The target is the Clp ATPase C-terminal domain-containing protein of Leptotrichia wadei.

Target sequence: MIEFSHLNKKDLSQIVDLMLIEVNKTLSKKEIDLAVSDAAKEFLTEEGYDGVMGVRPLRRVIEQQIRNNVTDFHLENLDAKHLIADLEDGVLVIKEKS

Starting nanobody, numbered sequentially along the chain: QVQLVESGGGLVQPGGSLRLSCAASRSLSYFFSVGWYRQAPGKERESVASHFIGGVTYYADSVKGRFTISRDNAKNTVYLQMNSLKPEDTAVYYCTTEEKGTFRESWGQGTQVTVSS

Folding the sequences together gives this model.
């Protein structure tokens, strides 16, 4: 299906996926994998996009909300290897994946 | 430290074309993204086009269909082909990059594009 009427949203979703792949590459050096729920991904996409600055605010949101919180969770939970980023009450949280 | 050197700016009439180049001091495979921002007098700097790893591209709505970002990995160079130029495209154009992993930014010094009859 051609998505020309929604091209910016499709492109942003692809860019979010690429950014999360890069985050997971660095986490894998610590033997951690991170899943991101659909709700969390939608939140990241909507909160991080600025029509003037493009996707650069999204990069900041991902670094601050995802990478830092995963690092903090891991320091307190050294045996947790399979994590998920989810949206709870409008806030991104890191949990152990069940 | 990544060095980025832009070239190809200048004065062009409305409807004309211009090709900007940005030579990087590192292999382009080092970057998560390469792209172009612009800043017109009295306005905020705005994203124009970006090329991400995997071939994904982003264009501002104001330039879609007229501008094309591309890259030449052998020359470590990023291009912006600008067609159907309008006076509203007048700005300083900056080449930018983000590194893989860290997303650390680098910026060129900018090249002036002036579209005027």

All structures and outcomes here were computed, with each change judged from a predicted complex and nothing measured.

The first variant combined F103L and E105L in the nanobody's CDR3, and it ranked worse than the starting design. Phe103 had rested against the target's Met19, Glu22, Arg59 and Glu63, while Glu105 had formed salt bridges with its Arg56 and Arg59. With both leucines in place, the nanobody could not be positioned reliably. Losing a negative charge beside the arginines may have hurt, but the two effects could not be separated.

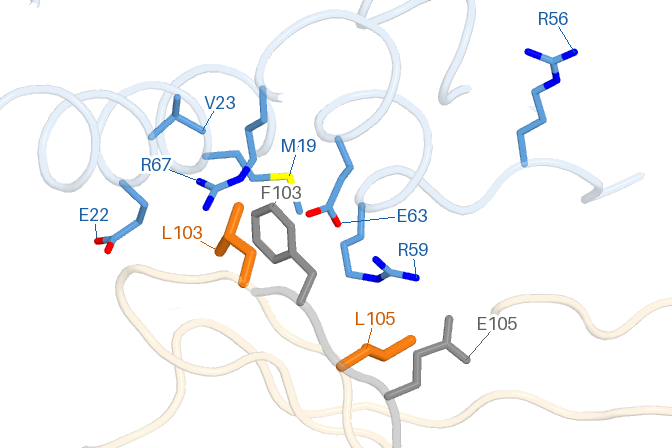
F103L and E105L near the target's Met19, Glu22, Arg56, Arg59 and Glu63, with old side chains gray, new ones orange and target residues blue. Here and below, any dashes link polar atoms that lie close in one sampled model; the discussion ignores those that don't recur across predictions.

G101A, also in CDR3, scored about level with the start, which remained the working design. The backbone hydrogen bond at this position moved from the target's Glu22 to its Arg67. Meanwhile the nanobody's Thr96 and Glu98 lost their hold on target Arg56, so the loop seemed able to rearrange at little net cost.

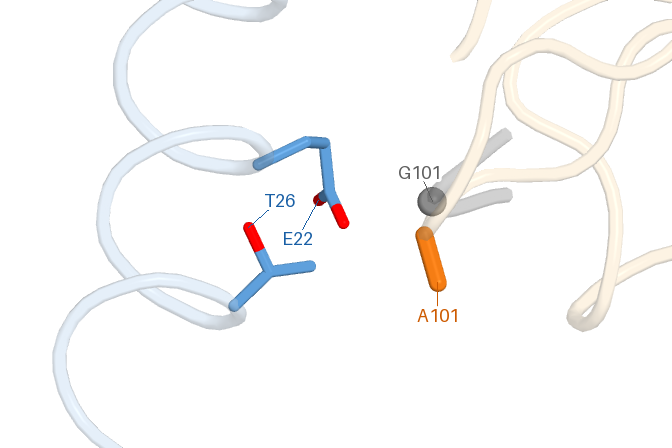
G101A beside the target's Glu22 and Thr26.

T57D in CDR2 left the ranking essentially unchanged. Neither threonine nor aspartate made lasting contact with the target, which probably explains why the added charge mattered so little.

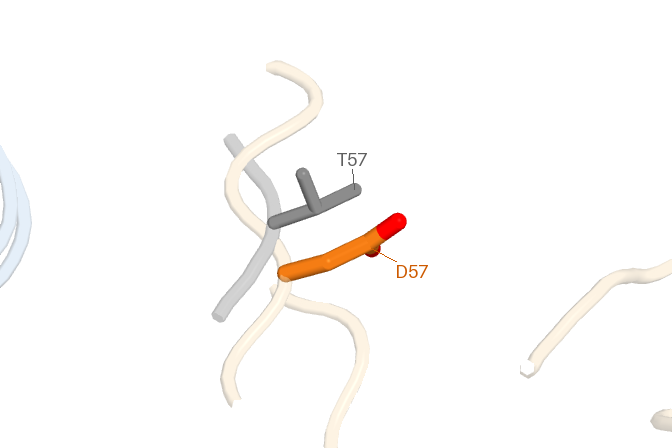
T57D, with no target residue near enough to draw.

Next door, Y58K also made little difference to predicted binding. The tyrosine had lain against Tyr49 and Gly54 in a target loop, whereas the lysine only grazed the target's Asp11. That ring packing appeared dispensable at this stage, but the working design kept its tyrosine.

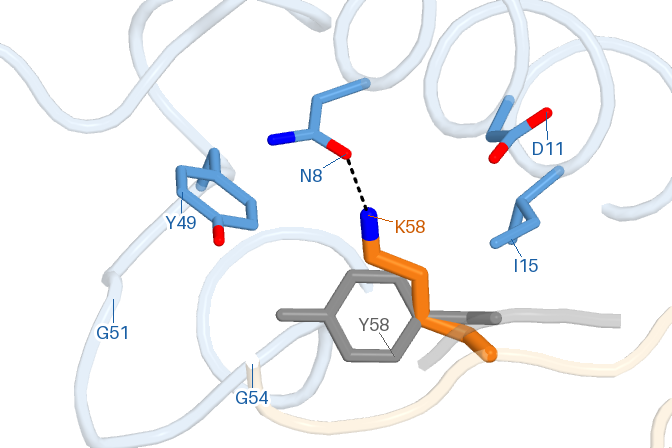
Y58K among the target's Asp11, Ile15, Tyr49 and Gly54.

A variant pairing F32H in CDR1 with G101S in CDR3 scored below the working design. Phe32 had covered Leu18, Met19 and Glu22 on a target helix, and the backbone of Gly101 had bonded to that same glutamate. The variant had no dependable binding pose. A polar histidine may suit the greasy leucine and methionine poorly, though the serine could also have contributed.

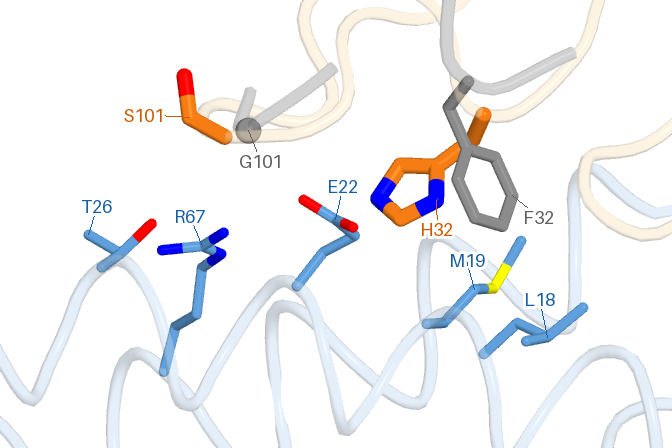
F32H and G101S with the target's Leu18, Met19, Glu22 and Thr26.

With I53V in CDR2, the ranking held steady. Valine is a carbon shorter than isoleucine but still reached the target's Leu18, suggesting that the extra carbon added little.

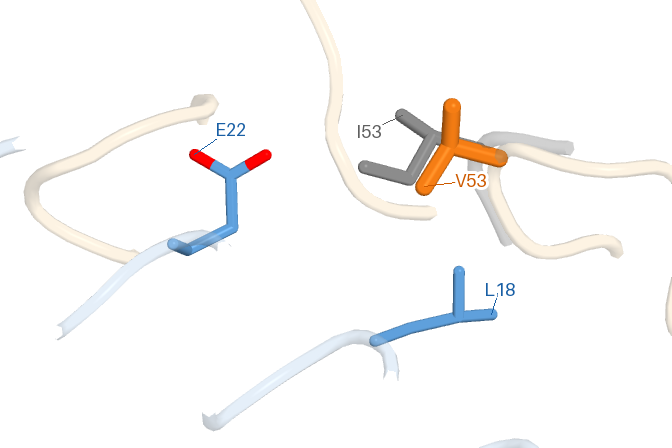
I53V next to the target's Leu18 and Glu22.

Predicted binding was weaker when T96W and E105Q were made together in CDR3. Both original residues had engaged the target's Arg56, Thr96 through a hydrogen bond and Glu105 through a salt bridge, and the variant's placement became uncertain. Tryptophan may have crowded the arginine, and glutamine cannot supply glutamate's charge. Either could account for the decline.

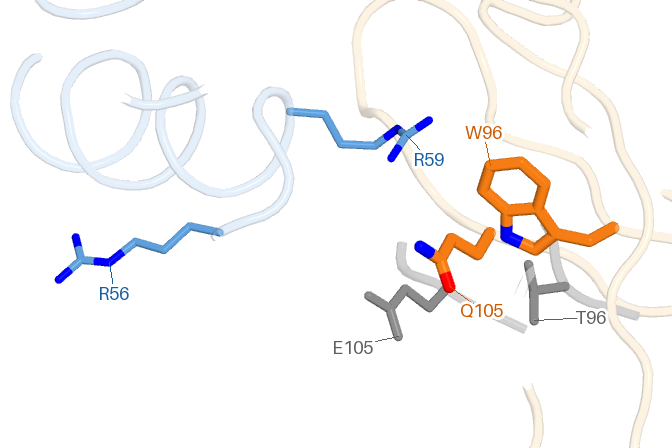
T96W and E105Q by the target's Arg56 and Arg59.

F32L, made alone, ranked lower than the working design. Where the phenylalanine had packed against the target's Leu18, Met19 and Glu22, the leucine version found no convincing pose. Leucine is also hydrophobic, so the size or flat shape of the ring seemed to matter.

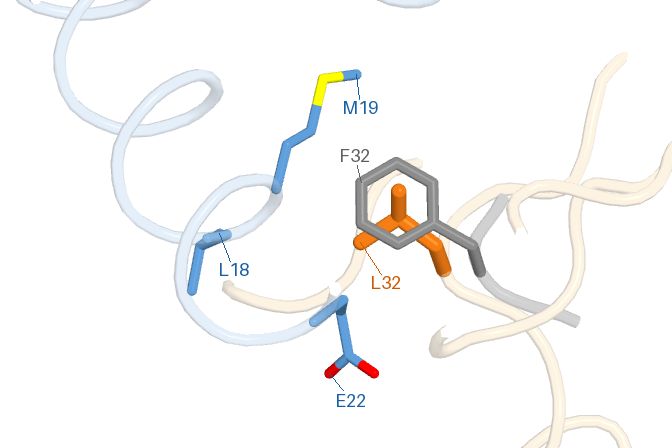
F32L facing the target's Leu18, Met19 and Glu22.

F32T was predicted to bind more weakly as well, again without a trustworthy arrangement of the two proteins. Small and partly polar, threonine presumably could not cover the stretch of target helix that the ring had spanned.

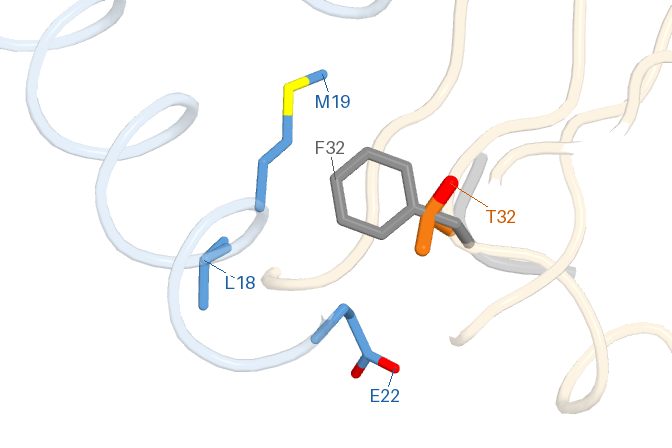
F32T opposite the target's Leu18, Met19 and Glu22.

E105D ranked on a par with the working design. The shorter aspartate kept the salt bridge to the target's Arg56 but gave up the one to Arg59, and the nanobody's Asp61 picked up contact with target Phe4. Charge may have mattered more than reach here, which would fit the earlier declines with leucine and glutamine, although neither was tested alone.

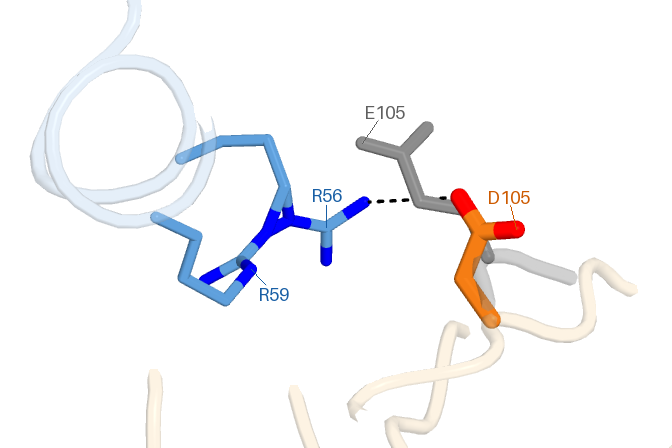
E105D near the target's Arg56 and Arg59.

F103I ranked better and became the working design. The isoleucine left the target's Met19 and Glu22, stayed against Arg59 and Glu63, and added Arg60. Elsewhere, the nanobody's Phe32, Tyr58 and Thr96 gained packing on target Arg59, Val55 and Arg56, respectively, while its Val56 lost target Gln14 and its Glu105 lost the bridge to Arg59.

A compact, branched side chain may have let the nanobody settle more snugly against the hydrocarbon stems of the arginines. Position 103 evidently did not need a ring, though the similar leucine had been tried only alongside E105L.

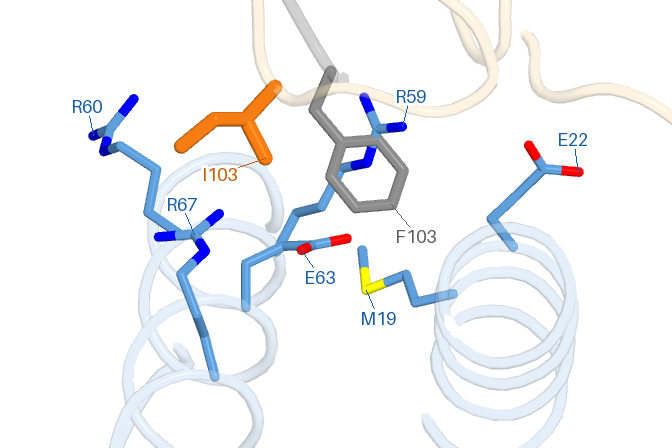
F103I with the target's Met19, Glu22, Arg59, Arg60 and Glu63.

Adding I53S in CDR2 and K100H in CDR3 made predicted binding stronger, and both were carried forward. Ile53 had by now only brushed the target's Leu18 and Glu22, and serine stayed similarly peripheral. Lys100 had made glancing contact with target Glu22 and Arg59, but histidine packed against Glu22 and hydrogen-bonded to it. A backbone bond from the nanobody's Thr102 to Arg59 was lost. The histidine offered the more visible explanation, but neither substitution was isolated.

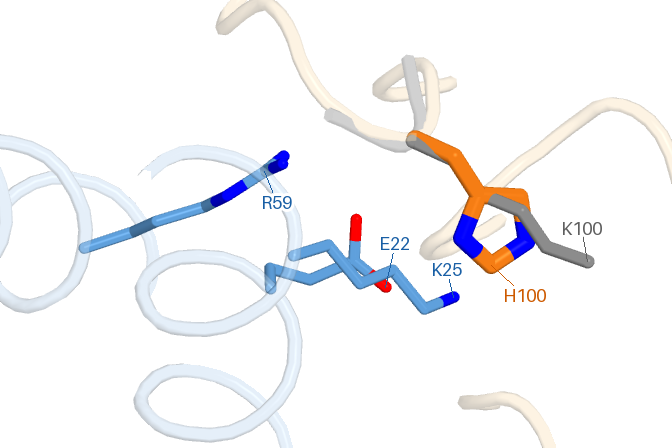
K100H beside the target's Glu22, Lys25 and Arg59.

R104E, a charge reversal in CDR3, scored much the same as the new working design and was not kept. Neither side chain held a steady contact with the target, although the neighboring Thr102 regained its backbone bond to target Arg59. An acid seemed to offer little without a partner in reach.

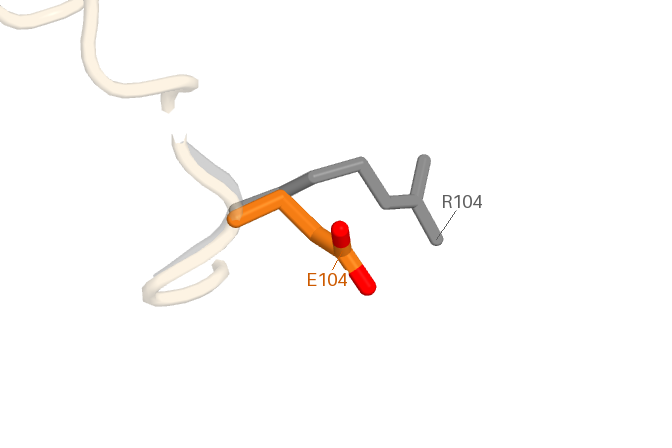
R104E, with no target residue close enough to show.

H100D ranked far lower. The histidine's packing and hydrogen bond with the target's Glu22 gave way to a complex with no well-defined pose. Aspartate would put a negative charge beside that glutamate, a likely repulsion that neither lysine nor histidine had faced.

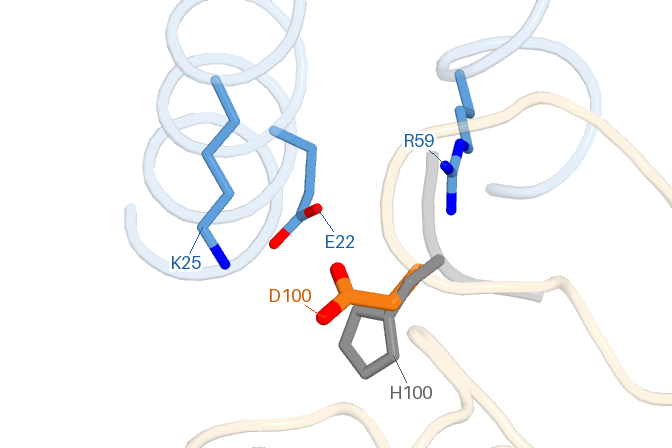
H100D near the target's Glu22, Lys25 and Arg59.

S33Q in CDR1 scored below the working design. Serine had skimmed the target's Arg56, and the longer glutamine made only light contact with Val55 and Arg56. These contacts did not explain the drop.

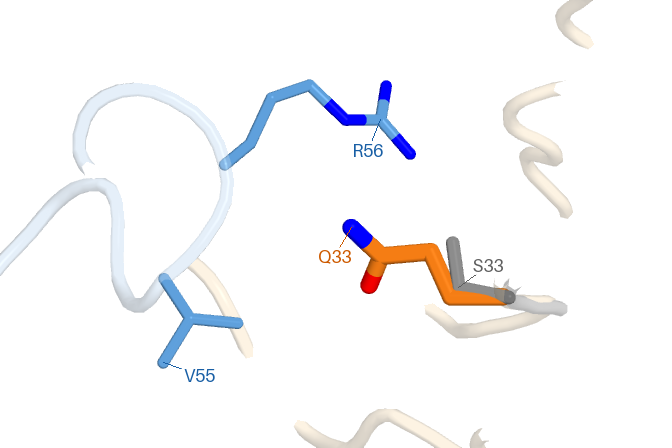
S33Q next to the target's Val55 and Arg56.

F32V was predicted to bind far more weakly. Phe32 now reached the target's Arg59 as well as Leu18, Met19 and Glu22, and with valine there the nanobody could not be placed with confidence. As with leucine and threonine, a smaller side chain apparently could not fill the ring's space.

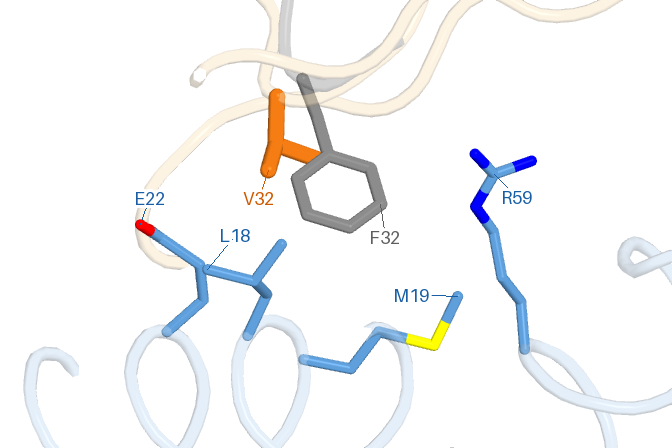
F32V among the target's Leu18, Met19, Glu22 and Arg59.

Together, V56E in CDR2 and G101N in CDR3 ranked far worse. Val56 had packed on the target's Leu18, whereas glutamate only grazed Leu18 and Gln14. Asparagine preserved the backbone bond to target Glu22, and the nanobody's Thr102 regained its bond to Arg59, but its Tyr58 and Ile103 slipped off target Ile15 and Arg59, respectively. A charge against the hydrophobic patch was a plausible cause, though the asparagine could not be ruled out.

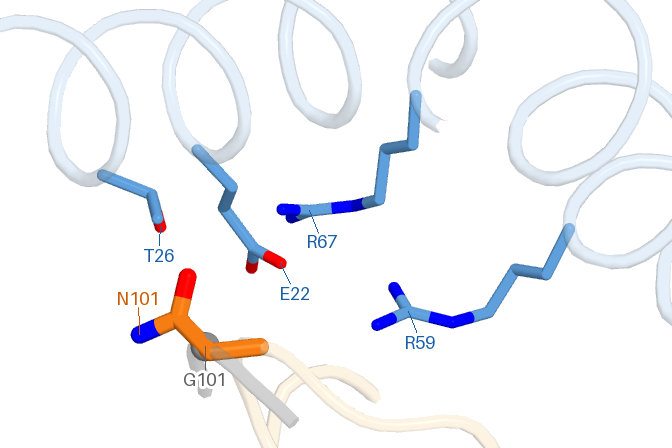
G101N with the target's Glu22, Thr26, Arg59 and Arg67.

G101A, repeated on the current working design, again ranked about the same. Alanine lost the backbone bond to the target's Glu22, and the nanobody's Ile103 lost contact with target Arg60. The backbone of its His100 gained a bond to Arg59, perhaps balancing those losses.

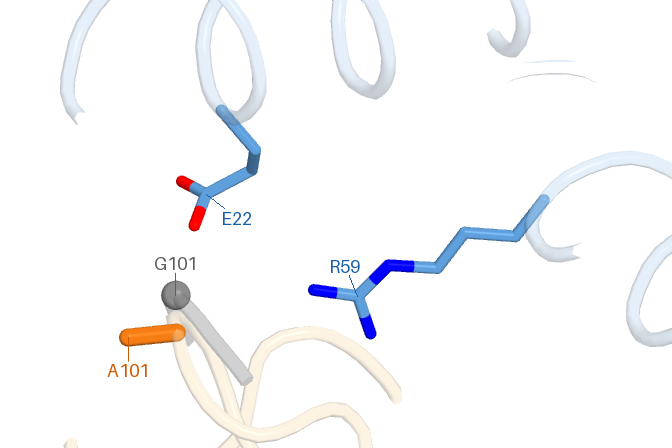
G101A by the target's Glu22 and Arg59.

G101E ranked higher and became the working design. In place of glycine's backbone bond to the target's Glu22, glutamate formed a salt bridge with Lys29, further along the helix. The nanobody's Glu98 also packed on target Arg59, and its His100 made a backbone bond to that arginine. Alanine had produced the His100 bond without a gain, so the long acidic side chain reaching the lysine was the likelier benefit.

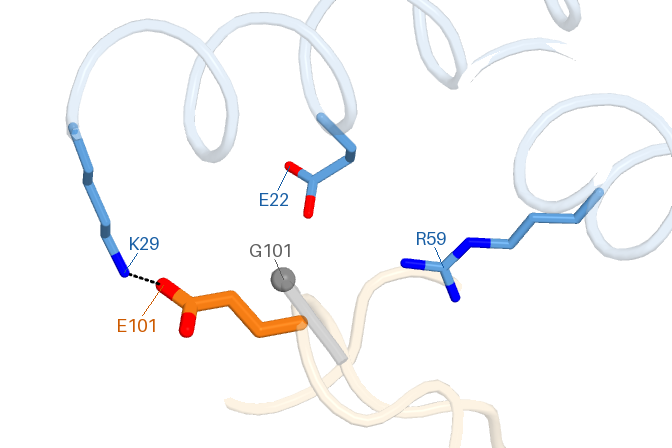
G101E with the target's Glu22, Lys29 and Arg59.

That variant was the best overall, carrying I53S, K100H, G101E and F103I. It ranked far better than the start, and its predicted interface was moderately confident.

Final sequence: QVQLVESGGGLVQPGGSLRLSCAASRSLSYFFSVGWYRQAPGKERESVASHFSGGVTYYADSVKGRFTISRDNAKNTVYLQMNSLKPEDTAVYYCTTEEHETIRESWGQGTQVTVSS

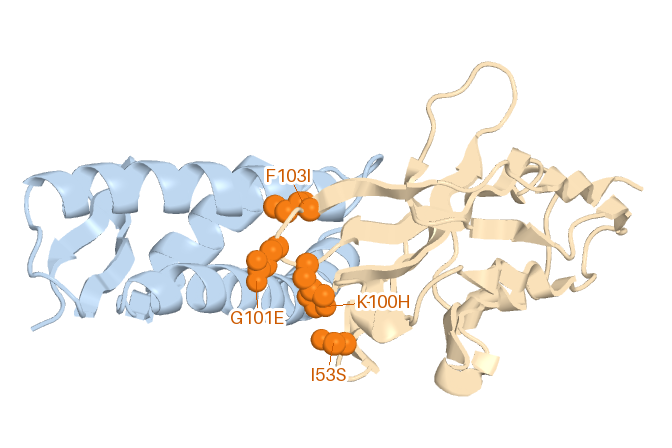
The final complex, with the target pale blue, the nanobody pale orange and side chains that differ from the start as orange spheres.

For this target, the predictions favored hydrophobic cover for the helix bearing Ile15, Leu18 and Met19. The clearest preference was for phenylalanine at nanobody position 32, since every replacement tried alone ranked lower. The nanobody's Phe52, Val56 and Tyr58 completed that cover. Its framework residues Tyr37 and Ser47 hydrogen-bonded to the target's loop backbone at Met53 and Val52, and its Lys64 paired with target Asp11, though these three were never varied.

In CDR3, the favored design met the target's Arg56, Arg59 and Arg60 with acids at 98 and 105, a hydrogen-bonding threonine at 96 and a compact isoleucine at 103. It placed histidine at 100 against target Glu22 and glutamate at 101 within reach of target Lys29. Positions 53, 57 and 104 appeared tolerant.

The predictions argued against shrinking the nanobody's Phe32, putting aspartate at 100 or putting glutamine at 33. More tentatively, because the evidence came from paired substitutions, they disfavored removing the charge at 105, adding bulk at 96 and introducing an acid at 56. Negative charge was favored where it could meet a target arginine or lysine, and one position's difference along the loop separated a gain from a large loss.